Antibody Fv swaps against the Agathobaculum acetolactate synthase small subunit

The starting design is an antibody Fv set against the small subunit of Agathobaculum acetolactate synthase, possibly just one domain of it. The structures are predictions and every outcome is calculated from their interfaces, with nothing measured.

Target: MVLEQIMKQLAKLEEVMHVVHLEEDSSCCSELVFVKLHTPDGGVRSDIRQLCDLYGARVVDTQESEIIIELSEVPSRIDAFLDVISNFKILEMSRSGVTAIEK

Starting Fv: VH: EVQLQESGPSLVKPSQTLSLTCSVTGDSIEYYSISWIRKFPGNKLEYMGYINSVNYIRYHPSLKSRISITRDTSKNQYYLQLNSVTTEDTATYYCASNNGEVWGAGTTVTVSS VL: DIVLTQSPATLSVTPGDSVSLSCRASQSISSSLHWYQQKSHESPRLLIKYASTLESGIPSRFSGSGSGTDFTLSINSVETEDFGMYFCQQLVSFPYTFGGGTKLEIK

Predicted structure:
Amino acid sequence: MVLEQIMKQLAKLEEVMHVVHLEEDSSCCSELVFVKLHTPDGGVRSDIRQLCDLYGARVVDTQESEIIIELSEVPSRIDAFLDVISNFKILEMSRSGVTAIEK
Amino acid sequence: EVQLQESGPSLVKPSQTLSLTCSVTGDSIEYYSISWIRKFPGNKLEYMGYINSVNYIRYHPSLKSRISITRDTSKNQYYLQLNSVTTEDTATYYCASNNGEVWGAGTTVTVSS
Amino acid sequence: DIVLTQSPATLSVTPGDSVSLSCRASQSISSSLHWYQQKSHESPRLLIKYASTLESGIPSRFSGSGSGTDFTLSINSVETEDFGMYFCQQLVSFPYTFGGGTKLEIK
Repeated sequence: MVLEQIMKQLAKLEEVMHVVHLEEDSSCCSELVFVKLHTPDGGVRSDIRQLCDLYGARVVDTQESEIIIELSEVPSRIDAFLDVISNFKILEMSRSGVTAIEK
Repeated sequence: EVQLQESGPSLVKPSQTLSLTCSVTGDSIEYYSISWIRKFPGNKLEYMGYINSVNYIRYHPSLKSRISITRDTSKNQYYLQLNSVTTEDTATYYCASNNGEVWGAGTTVTVSS
Repeated sequence: DIVLTQSPATLSVTPGDSVSLSCRASQSISSSLHWYQQKSHESPRLLIKYASTLESGIPSRFSGSGSGTDFTLSINSVETEDFGMYFCQQLVSFPYTFGGGTKLEIK
């Protein structure tokens, strides 16, 4: 999988998700996800780090062939991110569910 | 090297449940992600949904009430279930890798009385 | 849903001709578009990723261009094995819709 192609897709998804985000309701909401990914080489690891920068996700752990990332965002942006990251080998995922408070 | 093969009935009656299997050879599906896609008569393609390696699943909104995508890593298989079929569900059904690089051969399902 | 409109619906050419196939999106999809070929009785075959990246193993006579809403698949010097259906697919917004296809056929 070539990072350039994923990054182009994510950059455009960010523009679309901005419009969707503006339509969100009378509540503030957020969701937390952790994703553990297989990183067979430094190229894949670098690709994942660049995706994290684009989406505002954090690298929270790095092992020889694994990386754990964390993203906190509105549910629609979490879903969009997971759609793209599903092109990598996902070893494990933990998702908190939505937390919301009225405006 | 990785190969996908769809299997299931070629004829299903209206109101019944269509059940298809995608068998994978050449690698374990433990960390794999697949999509289900169908091609209607007239060459229209529809992306039905996907499942990834941690069972995160997305379904086409128009199918959401009657579709199920699952997998069994011990059998190295993915499954599609479509409930309450009508003649509009007549199509060739494919499983494919999420990146579109590998496709199964397809299986044609006719929904008819 | 994002609608992809492919034109022409059918394109008749002689081997050796160069051709261009069009895919137009109902809203901007940046460069998030794949091109597929499907011959009779075969599965779709990925040709071009993300508008312009040639898939490994695909002949260099295939190329892709475009961004935003207008995309083109070009085939320089069509060969007899190139006849069949061509589909575009957008990858910006789920569900990842396909175009209606262009049939490339021998004149």

Numbering is sequential along each chain. Binder residues carry VH or VL, and unlabelled ones are the target's. CDR-H1 and CDR-H2 cover a target helix and the loop and strand after it, from D79 to M93. VH Y50, VH R58 and VL Y96 converge on D83, while other VL residues reach Q5, Q9, K12 and L13.

1. VL S28D and VL S31Q replace CDR-L1 serines with no stable hold on the target. The predicted effect is neutral, so the starting design stays. Neither new side chain finds a partner, which probably explains the indifference.

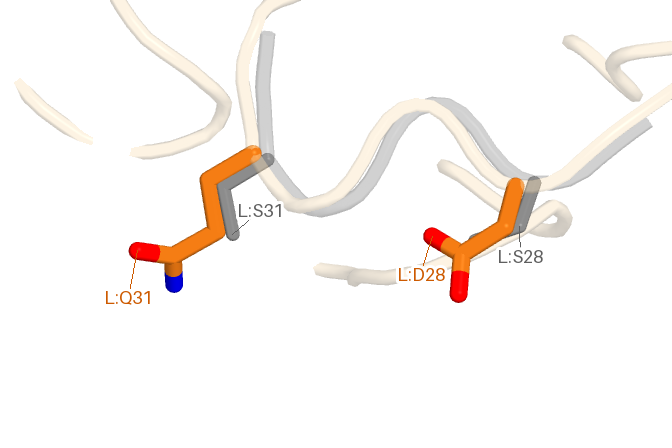
VL S28D and VL S31Q, with old side chains gray, new ones orange and no target residue (blue in the close-ups) near enough to draw. The close-ups each come from a single predicted structure, whose polar contacts are dashed; some don't hold up in repeat predictions, and the text doesn't count them.

2. VH V54F comes with VL S28D. The valine rests against I90, E92 and M93, and the serine is free. The result is a predicted loss, with no reliable placement of the Fv. VL S28D looked harmless before, so suspicion falls on the phenylalanine, perhaps too bulky beside the target strand.

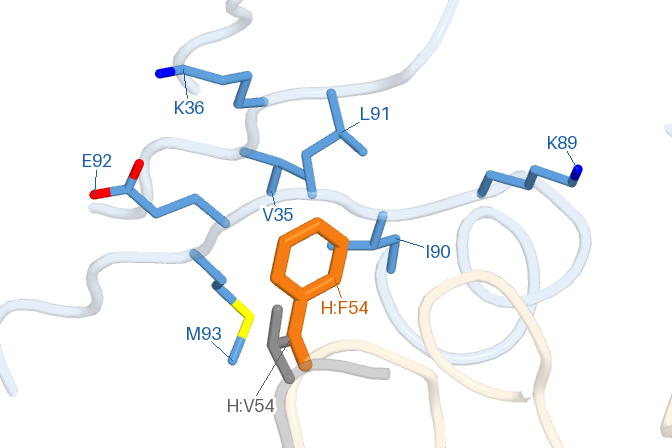
VH V54F, overlaid on the earlier pose, near I90, E92 and M93.

3. VL V92F and VL Y96F alter CDR-L3, where the valine touches L13 and the tyrosine hydrogen-bonds to D83. A large predicted gain follows, and both swaps carry forward. The Fv shifts: VL F96 lies against D83 and V84, and VL F92 grazes L54, Y55 and V84. VH N98 now bonds to the S86 backbone and VL Y50 reaches D47, though VH Y56 leaves M93. Nonpolar rings plausibly suit this hydrophobic helical surface, but their separate shares are unknown.

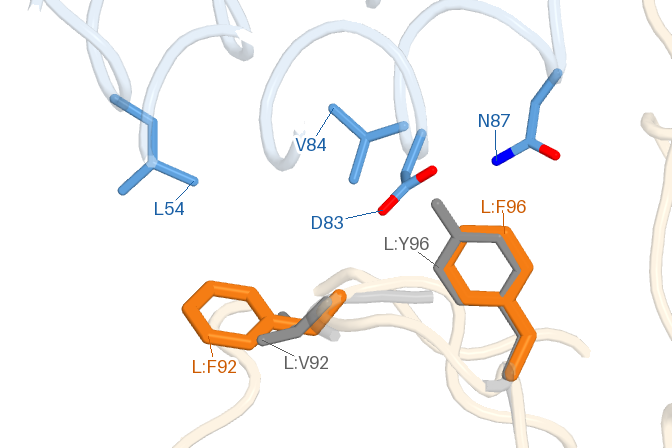
VL V92F and VL Y96F near L54, D83 and V84, with the old binder overlaid on the new pose.

4. This mutant combines VH S33T, VH S53W and VL L91Q. The serines hydrogen-bond to the backbone of S86 and I90 respectively, and the leucine leans on N87. The predicted effect is strongly negative, leaving the pose uncertain. Larger residues may disrupt those close backbone contacts.

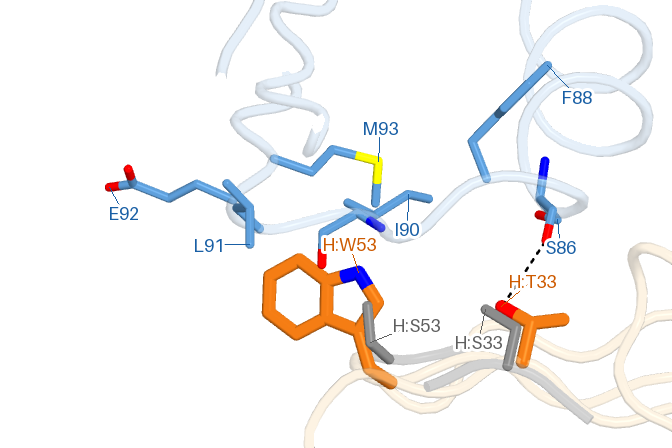
VH S33T and VH S53W near S86, F88 and I90.

5. Next are VH Y31W, VH S53L and VH N99I. The tyrosine covers K89 and L91, the serine bonds to I90, and the asparagine brushes N87. These bring a large predicted loss and no dependable pose. Leucine cannot supply serine's side-chain hydrogen bond, which is one possible cause among three swaps.

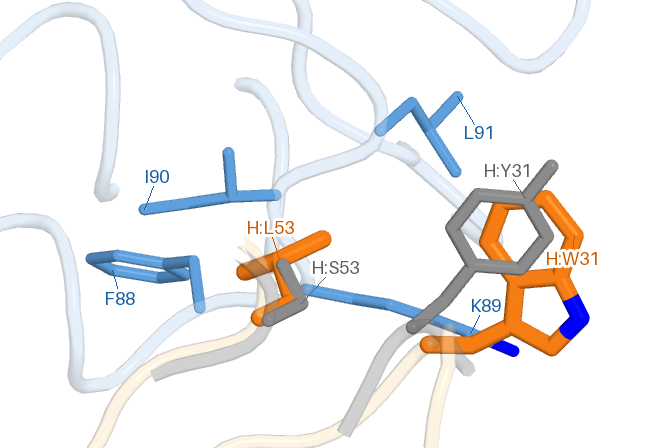
VH Y31W and VH S53L, overlaid on the earlier pose, near K89, I90 and L91.

6. VH S53D and VH N98Q change residues that bond to the backbone of I90 and S86 respectively. The predicted loss is large, and the Fv has no clear position. Aspartate is a poor partner for a backbone carbonyl, and glutamine may simply reach too far.

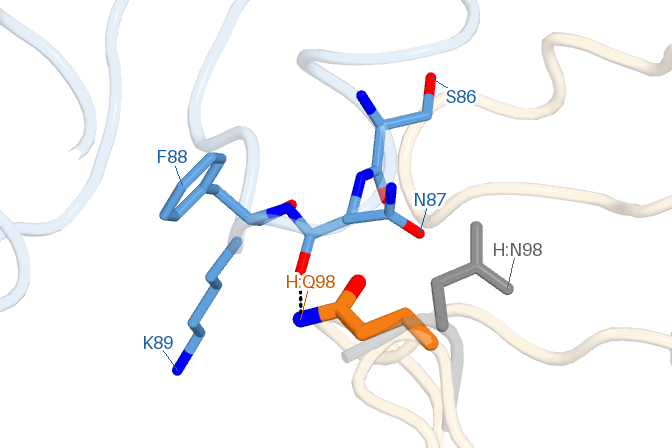
VH N98Q near S86, N87 and F88.

7. VH Y31H, VH S53N and VL L91P replace the contacts with K89 and L91, with I90, and with N87, in that order. The predicted effect is strongly negative. VH N53 keeps a bond to the I90 backbone, but VH H31 touches only K89, VL P91 hardly meets V84 and N87, and VL F96 comes off V84. Thinner hydrophobic packing may be the cost.

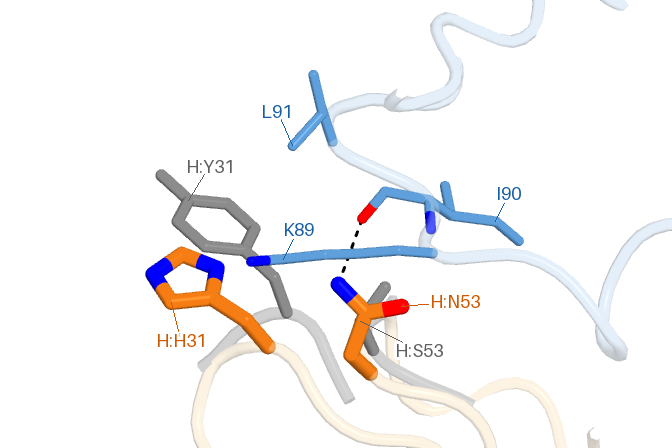
VH Y31H and VH S53N beside K89, I90 and L91.

8. The swaps are VH Y56R, VH R58E and VL L91N. The tyrosine bonds to D79 and touches L82, the arginine salt-bridges D83, and the leucine meets N87. This gives a predicted loss. VH R56 bridges to D79 and D83 but sits near R95, while VH E58 puts a negative charge beside D83. Repulsion probably offsets the new bridges. VL N91 makes only faint contact, and VL F96 again loses V84.

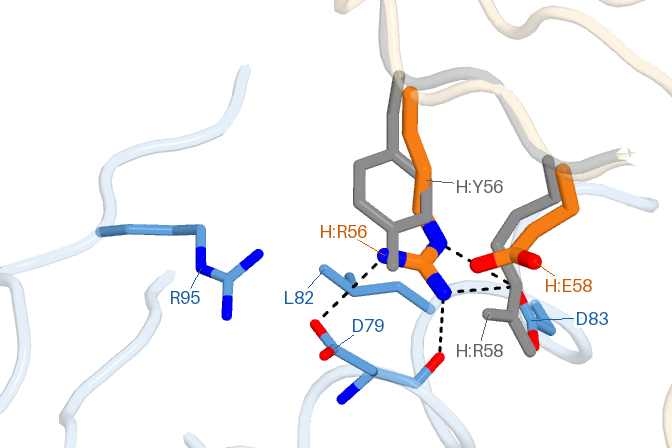
VH Y56R and VH R58E among D79, L82, D83 and R95.

9. VH Y50H, VH N99S and VL F96Y go in together. The tyrosine bonds to D83 and touches S86, the asparagine skims N87, and the phenylalanine covers D83 and V84. The mutant shows a large predicted loss. VH H50 and VL Y96 both bond to D83 and VH S99 touches N87, but the pose moves, breaking the bonds from VH N52 to S86 and VH S53 to I90. VL Y96 also misses V84, suggesting that another bond to D83 is poor compensation.

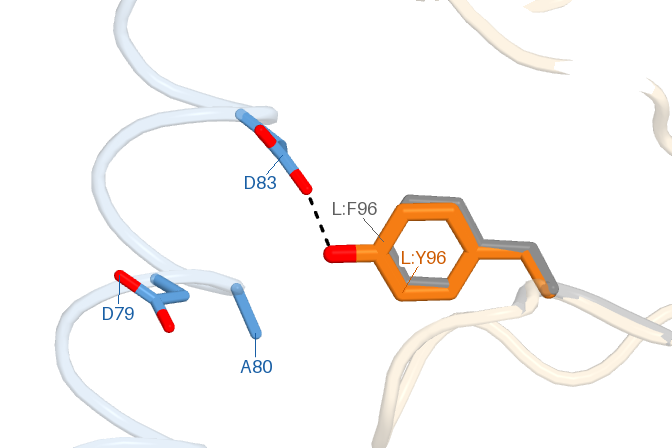
VL F96Y near D79, A80 and D83, with the old binder overlaid on the new pose.

10. Here the swaps are VH V54E, VH N98G and VL Y50R. In the best design so far, the valine touches M93, the asparagine bonds to the S86 backbone, and the tyrosine lies on D47 and F88. The predicted effect is positive, and all three are kept. VL R50 salt-bridges D47, and VH E54 spans E92 and M93. VH G98 gives up the S86 bond, but VH N99 pairs backbone to backbone with N87 and VH Y32 reaches K89. Charge pairing and a more pliable CDR-H3 could both contribute.

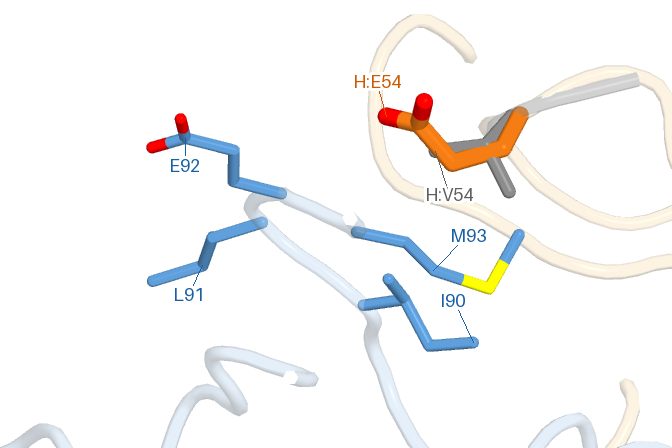
VH V54E alongside I90, L91, E92 and M93.

11. VH G98N and VL R50Y restore earlier residues, joined by VH N99D. Beforehand, the glycine skims N87, the asparagine bonds to its backbone, and the arginine pairs with D47. The outcome is a predicted loss. The old S86 and F88 contacts return, but the D47 salt bridge and the N87 backbone pairing vanish. Those two may matter more, and VH E54 does not preserve the predicted gain in this company.

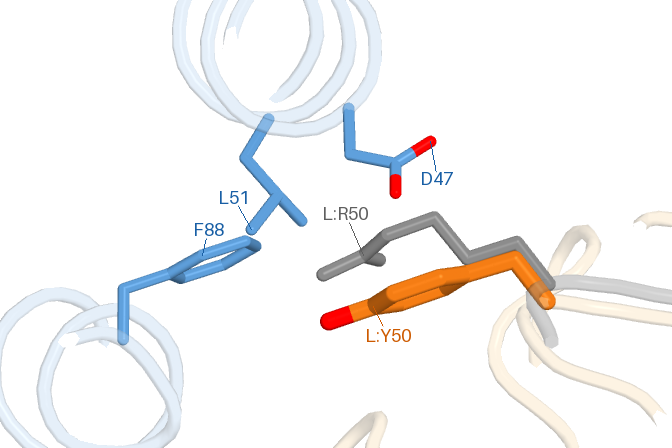
VL R50Y near D47, L51 and F88.

12. VH R58K, VH N99I and VL L91Y replace the arginine bridging D83, the asparagine bonded to N87, and a leucine just grazing V84 and N87. The predicted effect is strongly negative. VH K58 keeps the bridge, VH I99 still bonds to N87, and VH D27 picks up K89. However, VL Y91 takes up V84 while VL F92, VL F94 and VL F96 lose L54, D83 and V84 respectively. The added ring may disturb its neighbours.

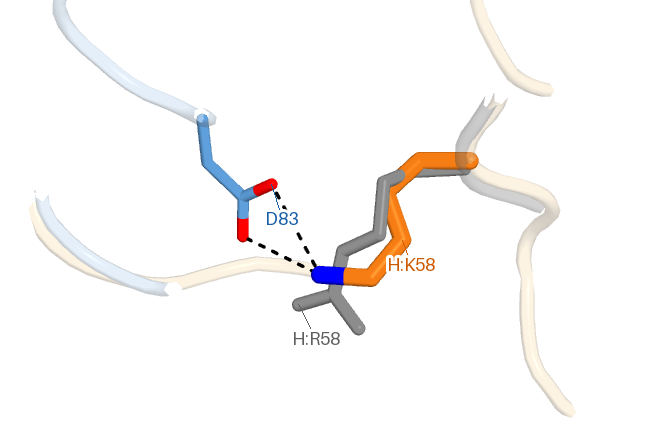
VH R58K beside D83.

13. VH Y31M, VH S53K and VH G98A change the ring on K89 and L91, the serine bonded to I90, and the glycine near N87. A large predicted loss results, with no trustworthy pose. Lysine may fit badly in serine's place, though either other swap could contribute.

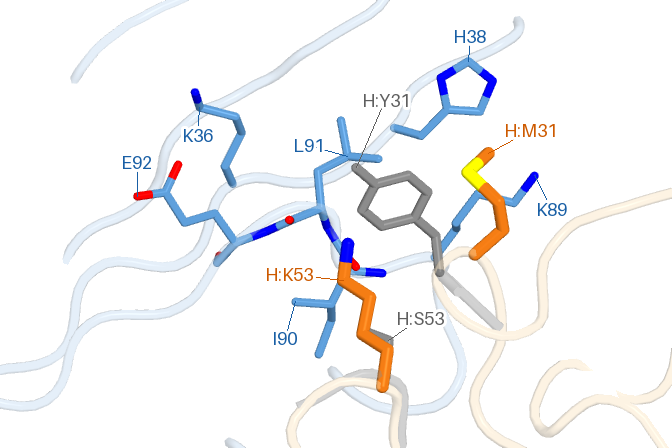
VH Y31M and VH S53K, overlaid on the earlier pose, near K89, I90 and L91.

14. This mutant has VH S53G, VH Y56D and VL F92D, at positions contacting I90, D79 with L82, and L54 respectively. The predicted effect is strongly negative and the pose unresolved. Likely liabilities include the missing hydroxyl, an acid facing D79 and a charge beside hydrophobic L54.

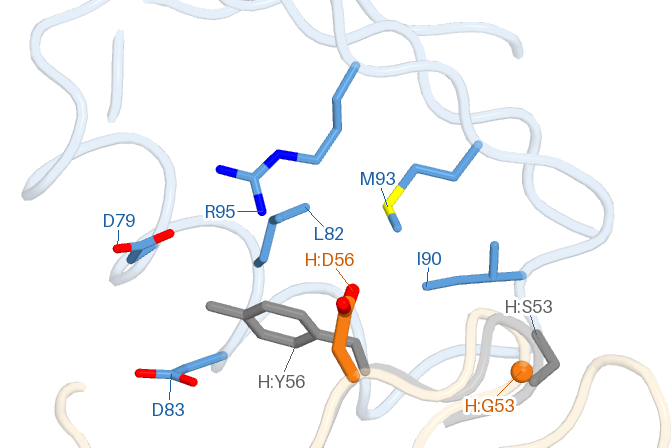
VH S53G and VH Y56D, overlaid on the earlier pose, near D79, L82 and I90.

15. VH S53A accompanies VL F94Y and VL F96Y. The serine bonds to I90, both rings touch D83, and VL F96 also meets V84. The predicted loss is large, with no convincing placement. Alanine is too small to blame for crowding, so the lost hydroxyl, or the two added in CDR-L3, seem likelier causes.

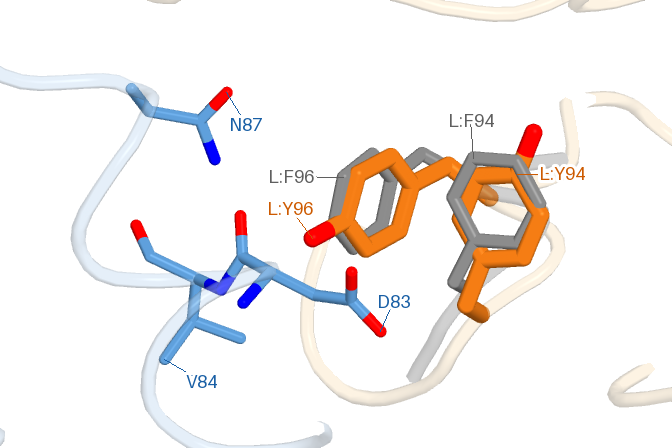
VL F94Y and VL F96Y, overlaid on the earlier pose, near D83, V84 and N87.

16. VH Y50F comes with VH E101D and VL S93L. The tyrosine bonds to D83 and touches S86, while the other two make no lasting contact. The result is a predicted gain, and all three are kept. VH F50 still rests on D83 and S86, and VH Y56 now bonds to D83 and the D79 backbone, though VH N99 loses its N87 pairing. Removing one hydroxyl may let another serve D83, but indirect effects of VH D101 and VL L93, still away from the target, remain possible.

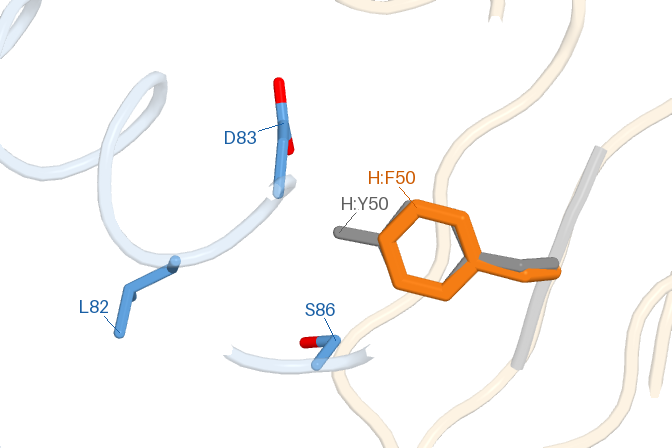
VH Y50F near L82, D83 and S86.

The overall best is mutant 16, a large predicted gain over the start, with a confidently modelled interface. It carries VH Y50F, VH V54E, VH N98G, VH E101D, VL Y50R, VL V92F, VL S93L and VL Y96F.

Final Fv: VH: EVQLQESGPSLVKPSQTLSLTCSVTGDSIEYYSISWIRKFPGNKLEYMGFINSENYIRYHPSLKSRISITRDTSKNQYYLQLNSVTTEDTATYYCASGNGDVWGAGTTVTVSS VL: DIVLTQSPATLSVTPGDSVSLSCRASQSISSSLHWYQQKSHESPRLLIKRASTLESGIPSRFSGSGSGTDFTLSINSVETEDFGMYFCQQLFLFPFTFGGGTKLEIK

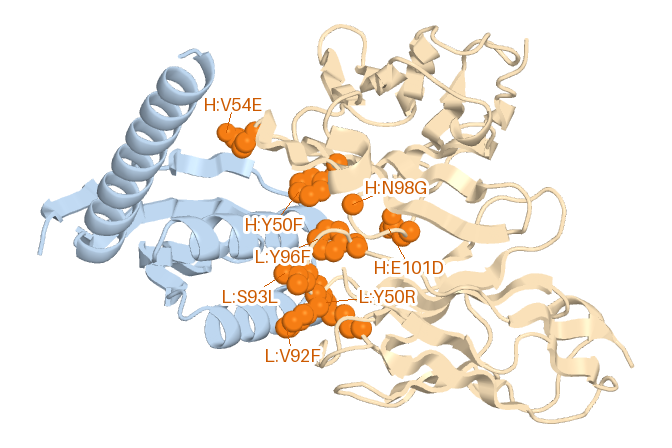
The final complex, with the target pale blue, the binder pale orange and side chains that differ from the start as orange spheres.

The predictions favor an interface centred on D83, with a positive partner at VH R58, a hydrogen bond from VH Y56 and phenylalanines at VH 50, VL 94 and VL 96. They favor hydrophobic cover for L54 and V84 from VL F92 and VL F96, arginine at VL 50 facing D47, and VH Y31 over K89 and L91. Small polar side chains at VH 33, VH 52 and VH 53 hold S86 and the I90 backbone.

Every mutant replacing VH S53 or VL L91 shows a predicted loss, although neither position is ever changed alone. With the same caution about combined swaps, the predictions argue against acids facing D79 or D83, a bulky ring at VH 54, and returning the hydroxyl to VL 96.